The starting design is a 90-residue helical minibinder, modelled against a FixJ family two-component response regulator from Burkholderiaceae.

Target sequence: MVWFTLVVDDDAAVRTAIAGLLNSLGWDVRLFASGSEVLRSNIISDAACLITDVRMPDVTGVELHDRIVRQGNAVPTIFITAFPTPDLRATLKKDGVVAIFEKPVDANELADCIDQILGKP

Starting binder sequence: SPIRAAQRTLRRLAERYPKAVDEARRAVVQAVPFFGPSRSTIDSIARDLAEMFKGYPEDAVRELIKALLVLFFPELTDEEIEEIVDKGYA

Here is the predicted structure of the unmutated complex.
């Protein structure tokens, strides 16, 4: 079974904090500053979970998720957003989207969500 | 890798001290802002952990603190980590 998670956010402090949390729970983590980097990487089909910012330059988190699904991958996806409007929540009601968190992310709530979705590695 | 070594340390410590490892992880998580923490913040985290777990063997708590520092602050060198841990017990 694949035991790594993907974290995509253009803010390095956010990436590092989420990585520390996931690593401390026993998950391997792959960090990306952009959706474009993820799409070039060829590792997405092996990921246990995707944690992605919604608003990023070039490829948004929603576009990233949609392309992953279109490629036939069923990677559980958690979105992080500064503005979780009802329209955004409606847009993200789709297969594979397991949670939406508002920034600043409560790290303990994120950890509990990961544990619930994936269990222990 | 340093990250995998730290993960193995936490797993080993959790077999013997599961509550301490979980409490220490949660304490670091609560103390780390989602913006780059200052060195004084990191020093404070280590001091707080050392005080929190005074009832445990010091060598085990030092390993716990070092592992968490490696995982949450990957830019720290080994020398900086040793200094931070030592300060926590000063």
């Amino acid at each position: 079974m694949v035991w790594f998670t993907l974290v995509v956010d253009d803010d390095a402090a956010v990436r590092t904090a989420i990585a520390g949390l996931l690593n401390s729970l026993g998950w391997d983590v792959r960090l990306f500053a952009s959706g474009s980097e993820v799409l070039r990487s060829n590792i997405i089909s092996d990921a246990a979970c995707l944690i992605t910012d919604v608003r990023m330059p070039d490829v948004t988190g929603v576009e990233l998720h949609d392309r992953i699904v279109r490629q036939g991958n069923a990677v559980p996806t958690i979105f992080i957003t500064a503005f979780p409007t009802p329209d955004l929540r409606a847009t993200l009601k789709k297969d594979g989207v397991v949670a939406i968190f508002e920034k600043p992310v409560d790290a303990n709530e994120l950890a509990d969500c990961i544990d619930q979705i994936l269990g222990k590695p | 890798s340093p990250i995998r070594a730290a993960q193995r340390t936490l797993r080993r410590l959790a077999e013997r001290y599961p509550k301490a490892v979980d409490e220490a992880r949660r304490a670091v998580v609560q103390a780390v802002p989602f913006f780059g923490p200052s060195r004084s913040t990191i020093d404070s985290i280590a001091r707080d952990l050392a005080e929190m777990f005074k009832g445990y063997p010091e060598d085990a708590v030092r390993e716990l603190i070092k592992a968490l520092l490696v995982l949450f602050f990957p830019e720290l060198t080994d020398e900086e980590i040793e200094e931070i841990v030592d300060k926590g017990y000063a």

The binder sits mainly across the target helix that carries Thr16 to Leu25. From binder helix 1, Ile3 and Leu10 rest on the target's Asn23 and Ser24, Gln7 hydrogen-bonds to its backbone, and Arg4 pairs with its Asp28. Helix 2 brings Arg25 to target Ser24 and Leu25, Arg26 to Asp112, Val29 to Ala107, and Phe34 to Ala17 and Val105. Leu71 and Phe72 of helix 4 cover the target between Gly20 and Ser24, while Pro74, in the following loop, meets target Thr16.

All structures and effects on binding described here are computed, not measured. Each mutant is compared with its parent, the best design so far.

## R25Q

With R25Q applied, predicted binding to the target is greatly reduced. In the parent, Arg25 hydrogen-bonds to both the backbone and the side chain of target Ser24 and lies against Ser24 and Leu25. Glutamine can also donate hydrogen bonds, but it is shorter and uncharged, and probably cannot reproduce this arrangement. The mutant has no reliable bound position.

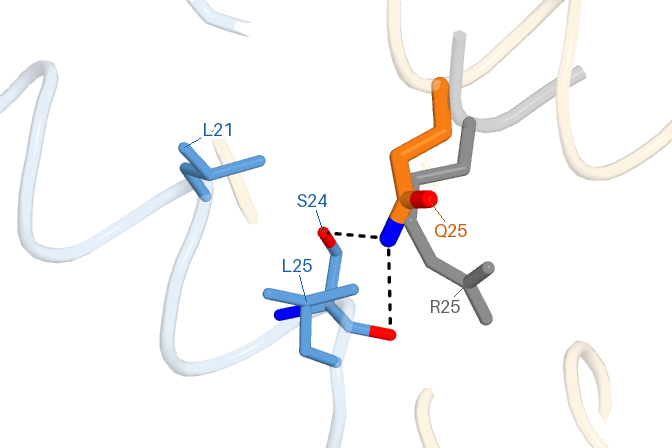
R25Q, with the old side chain in gray, the new one in orange, and target Leu21, Ser24 and Leu25 in blue. Only one of the repeated predictions is pictured each time, with dashes for its possible hydrogen bonds; the text goes by what most predictions agree on, which may be fewer bonds.

## F72S

F72S can be called a heavy loser for predicted binding. The binder's Phe72 lies over target Gly20, Leu21 and Ser24. A glycine leaves a shallow hollow on a helix surface, well suited to a flat ring. Small, polar serine would presumably leave that hollow uncovered, and no convincing complex emerges.

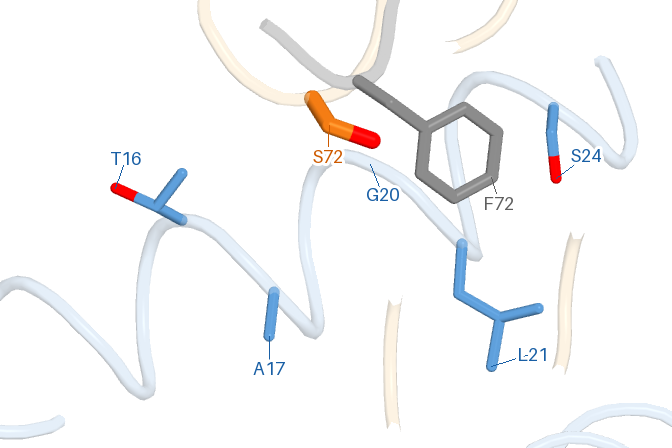
F72S beside target Ala17, Gly20, Leu21 and Ser24.

## Q7F

Q7F on the binder: computed binding is far down against the parent. The amide of Gln7 hydrogen-bonds to the backbone of target Asn23 and Trp27, where the helix gives way to a loop. Phenylalanine cannot make these bonds and adds bulk, which may be why the binder's placement becomes uncertain.

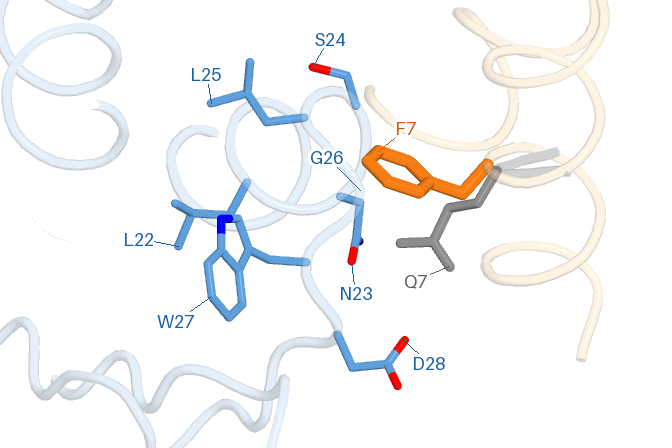
Q7F laid onto the parent's pose, near target Asn23, Gly26, Trp27 and Asp28.

## F72A

With F72A, the binder is expected to bind much less tightly. Alanine is nonpolar and favors helices, but its methyl group cannot span the target surface from Gly20 to Ser24 as the ring does. The mutant fails to dock convincingly, suggesting that serine's polarity is not the whole problem at this position and that size matters.

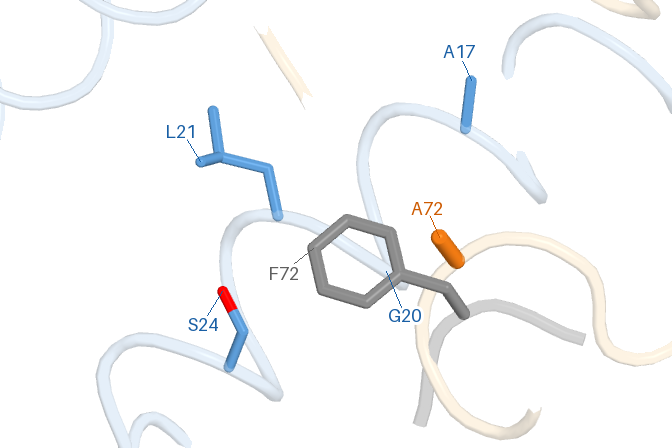
F72A with target Ala17, Gly20, Leu21 and Ser24.

## G55D

G55D: essentially no change in predicted binding. Position 55 lies in a binder loop, and neither glycine nor aspartate makes a lasting contact with the target. The added charge appears to be tolerated away from the interface, and the parent keeps its glycine.

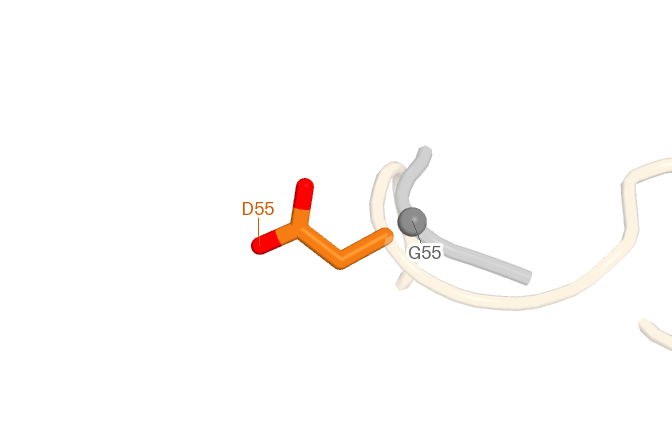
G55D, with no target residue close enough to be drawn.

## F72E

With F72E applied, modelled binding is sharply reduced. The swap replaces the ring over target Gly20, Leu21 and Ser24 with a carboxylate. Burying a charge on this largely nonpolar patch would likely cost its hydration without supplying a countercharge. No dependable binding geometry is found.

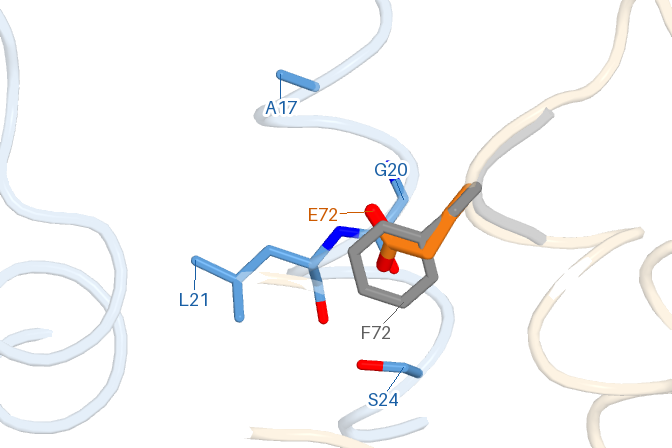
F72E superimposed on the parent's pose, with target Ala17, Gly20, Leu21 and Ser24.

## R25E

R25E counts as a loser for predicted binding, by a wide margin. Glutamate is shorter than arginine and, when charged, cannot donate the hydrogen bonds that Arg25 offers target Ser24. The complex is again poorly defined. Since neutral glutamine also fares badly, losing arginine may matter more than reversing the charge.

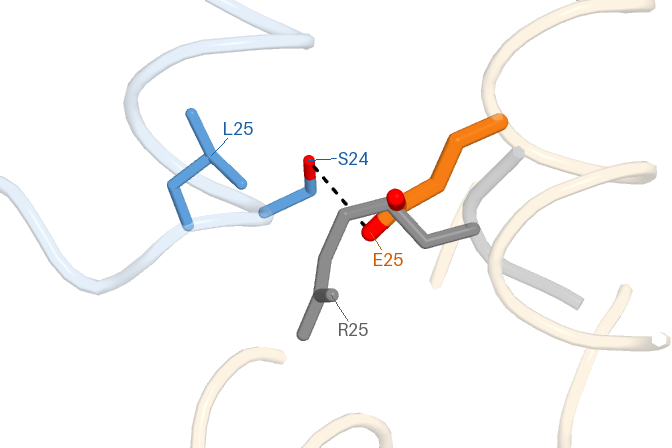
R25E next to target Ser24 and Leu25.

## L71H

L71H on the binder: predicted binding falls far below the parent's. Leu71, in helix 4, leans on target Asn23 and Ser24. Although these partners are polar, the contact is one of shape. Histidine's flat, polar ring may fit less well or lack a suitably placed hydrogen-bond partner, but the mutant's position is too uncertain to tell.

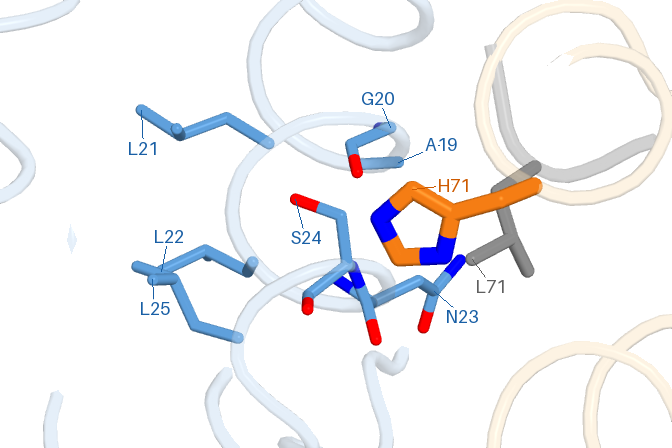
L71H laid onto the parent's pose, near target Gly20, Asn23 and Ser24.

## F34L

With F34L, the binder is expected to hold the target far less tightly. Phe34, in helix 2, bridges target Ala17 and the loop residue Val105. Leucine preserves hydrophobicity but has less reach and no aromatic face, so it plausibly fails to span the gap. No trustworthy bound arrangement results.

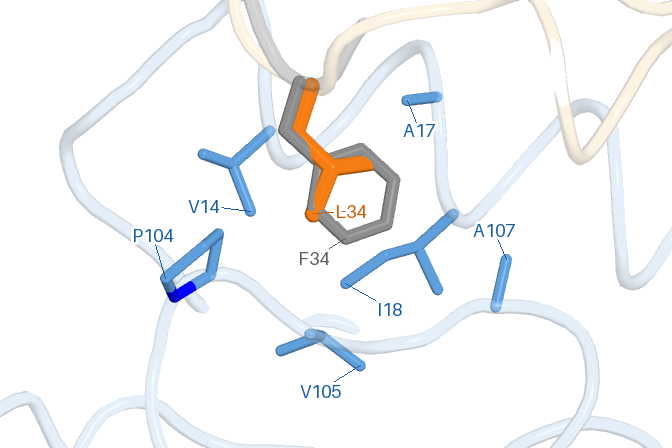
F34L among target Ala17, Ile18, Pro104 and Val105.

## T41V

T41V: a worse binder, by prediction. Thr41 sits in binder helix 3 without any persistent target contact, yet exchanging its hydroxyl for a methyl group leaves the docking uncertain. The contacts do not explain this result.

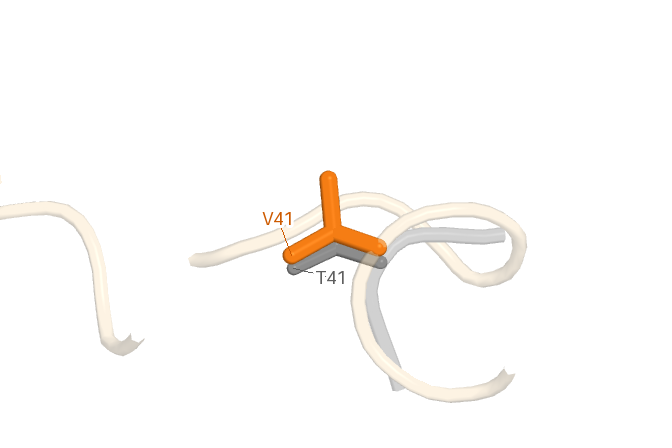
T41V, with no target residue near enough to appear.

## Q7R

With Q7R applied, binding is predicted to be reduced. Arginine has hydrogen-bond donors, but carries them farther out than the glutamine amide that meets the backbone of target Asn23 and Trp27. The mutant has no well-defined placement, which suggests that this site needs a particular geometry as well as polarity.

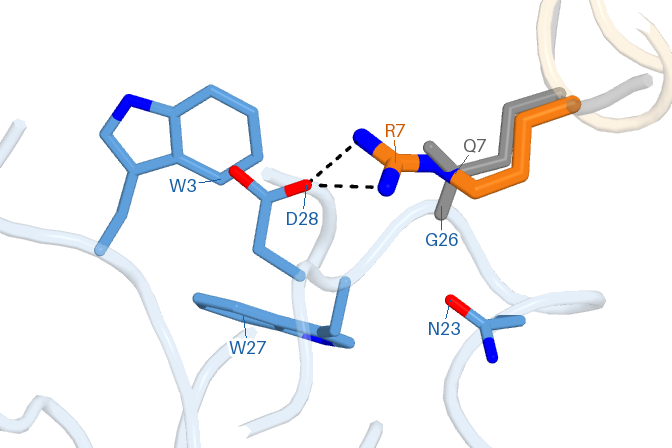
Q7R with target Trp3, Asn23, Gly26, Trp27 and Asp28.

## V32Y

V32Y can be called a winner for predicted binding. Val32, in helix 2, has no regular contact with the target, whereas tyrosine reaches its Ala13, Thr16 and Ala17. The gain probably comes from laying a broad ring over these small side chains, extending the interface along the target helix.

Elsewhere, binder Gln7 settles against target Asn23 and binder Arg25 against Leu21. Binder Arg26 loses its salt bridge to Asp112, and Phe72 its contact with target Ser24. This mutant becomes the parent.

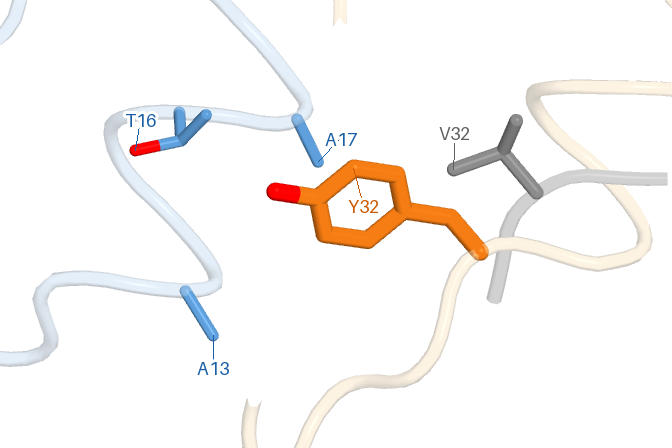
V32Y beside target Ala13, Thr16 and Ala17.

## F72I

F72I on the binder: computed binding is far down against the new parent. Phenylalanine sits firmly on target Gly20 and Leu21, while isoleucine only grazes these residues and Ser24. A branched hydrophobic side chain thus seems a poor substitute for the ring.

Binder Leu10 also leaves target Ser24, and Arg25 loses its contact with Leu21 and its hydrogen bond to the Ser24 side chain. Binder Arg26 gains a hydrogen bond with target Asn108 and a salt bridge with Asp112, apparently without making up the loss.

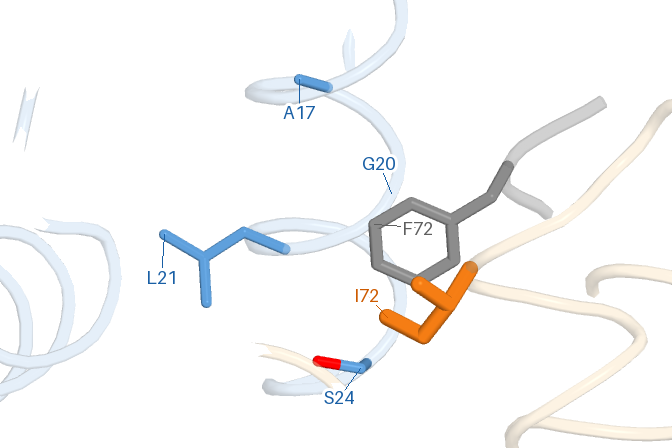
F72I near target Ala17, Gly20, Leu21 and Ser24.

## Q7L

With Q7L, the binder is expected to bind much more weakly. In this parent, Gln7 both rests against target Asn23 and bonds to the backbone of Asn23 and Trp27. Leucine is of roughly similar size but has no polar group, and the mutant cannot be placed reliably. Loss of the hydrogen bonds is the likely cause.

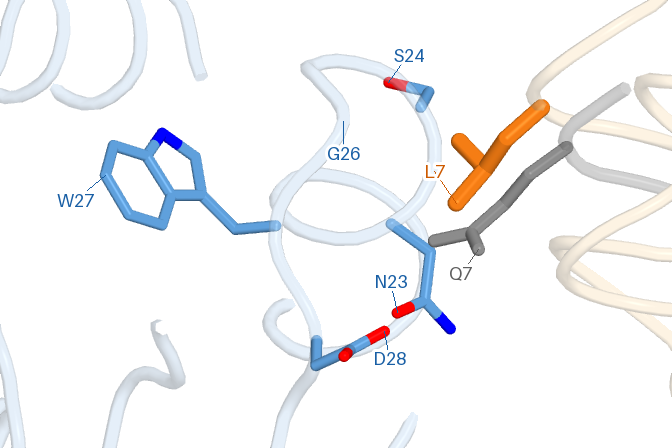
Q7L with target Asn23, Ser24, Gly26, Trp27 and Asp28.

## R4I

R4I: no appreciable change in modelled binding. Arg4, in helix 1, pairs with target Asp28 in the starting design, but has no consistent target contact in the current parent. Isoleucine makes none either. The salt bridge therefore looks dispensable in this setting, although the swap offers no advantage and is not kept.

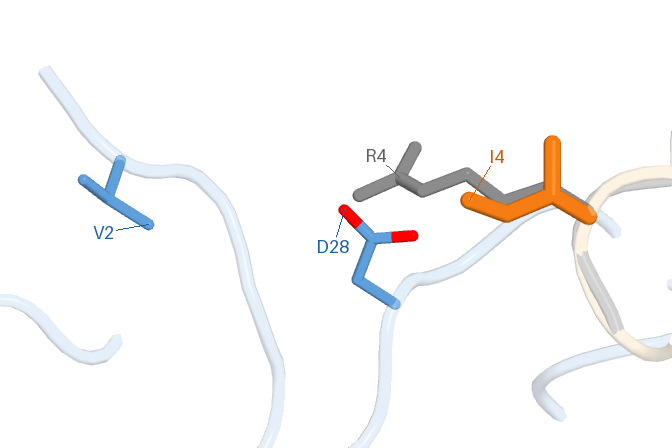
R4I near target Val2 and Asp28.

## P33F

With P33F applied, predicted binding is greatly enhanced. Pro33, in helix 2, only brushes target Ala13. Phenylalanine reaches between the target's helix and a neighboring loop, contacting Val14 and Ala17 on one side and Pro104 and Val105 on the other. Burying this nonpolar surface probably drives the gain, though removing a proline from a helix may also contribute. The parent now carries V32Y/P33F.

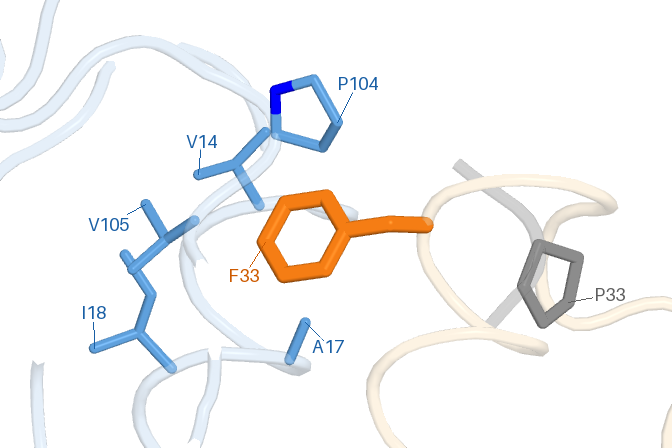
P33F, with the old binder laid onto the new pose, among target Val14, Ala17, Ile18, Pro104 and Val105.

## V29A

V29A counts as a winner for predicted binding. Val29, in helix 2, touches target Leu21 and Ala107, and alanine keeps only Leu21. Its neighbors gain, however: binder Gln30 hydrogen-bonds to the backbone of target Ala107, and Arg26 bonds to the backbone of Asn108 and recovers its salt bridge with Asp112. Binder Phe33 gives up target Val14 and Pro104. The smaller side chain may let helix 2 settle closer to the target around Ala107. The swap is kept.

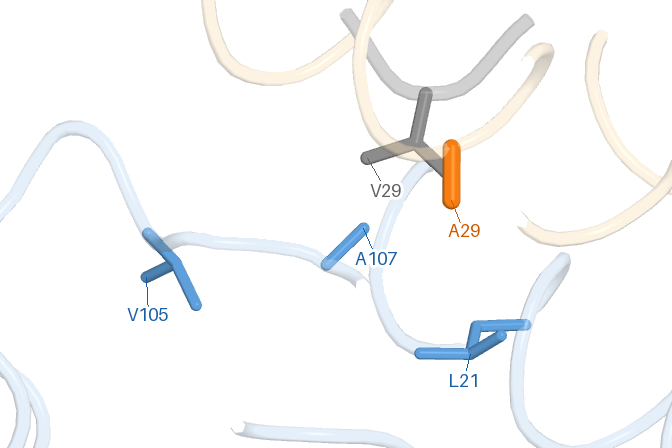
V29A with target Leu21, Val105 and Ala107.

## The resulting design

The best design is V29A/V32Y/P33F, predicted to bind far better than the starting design, with a confidently modelled interface.

Final binder sequence: SPIRAAQRTLRRLAERYPKAVDEARRAVAQAYFFFGPSRSTIDSIARDLAEMFKGYPEDAVRELIKALLVLFFPELTDEEIEEIVDKGYA

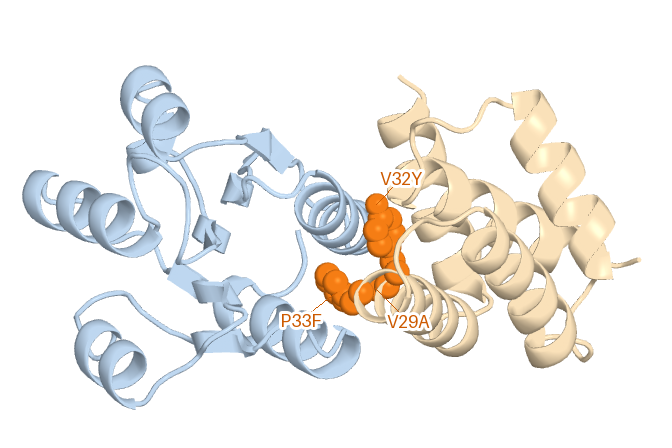
The whole final complex, with the target in pale blue, the binder in pale orange, and the V29A/V32Y/P33F side chains as orange spheres.

## What the target asks of a binder

The predictions favor precise polar contacts at the end of the target's central binding helix: glutamine at binder position 7 for the backbone of Asn23 and Trp27, and arginine at 25 for Ser24. Alongside these they favor leucine at 71, against target Asn23 and Ser24, and phenylalanine at 72, over Gly20 and Leu21.

Farther along, they favor aromatic side chains on binder helix 2. In the final model, Tyr32 covers target Ala13, Thr16 and Ala17, Phe33 lies among Ala17, Ile18, Val105, Ala107 and Leu110, and Phe34 meets Pro104. With these rings present, alanine is preferred to valine at 29, perhaps because it lets binder Arg26 and Gln30 engage the target from Ala107 to Asp112.

The models argue against small, charged or branched replacements for Phe72, nonpolar residues or arginine in place of Gln7, and shorter polar residues in place of Arg25. Histidine at 71 and leucine at 34 are also disfavored, as is valine at 41, for reasons that remain unclear. Binder positions 4 and 55 each tolerate the one swap tried, without predicted benefit.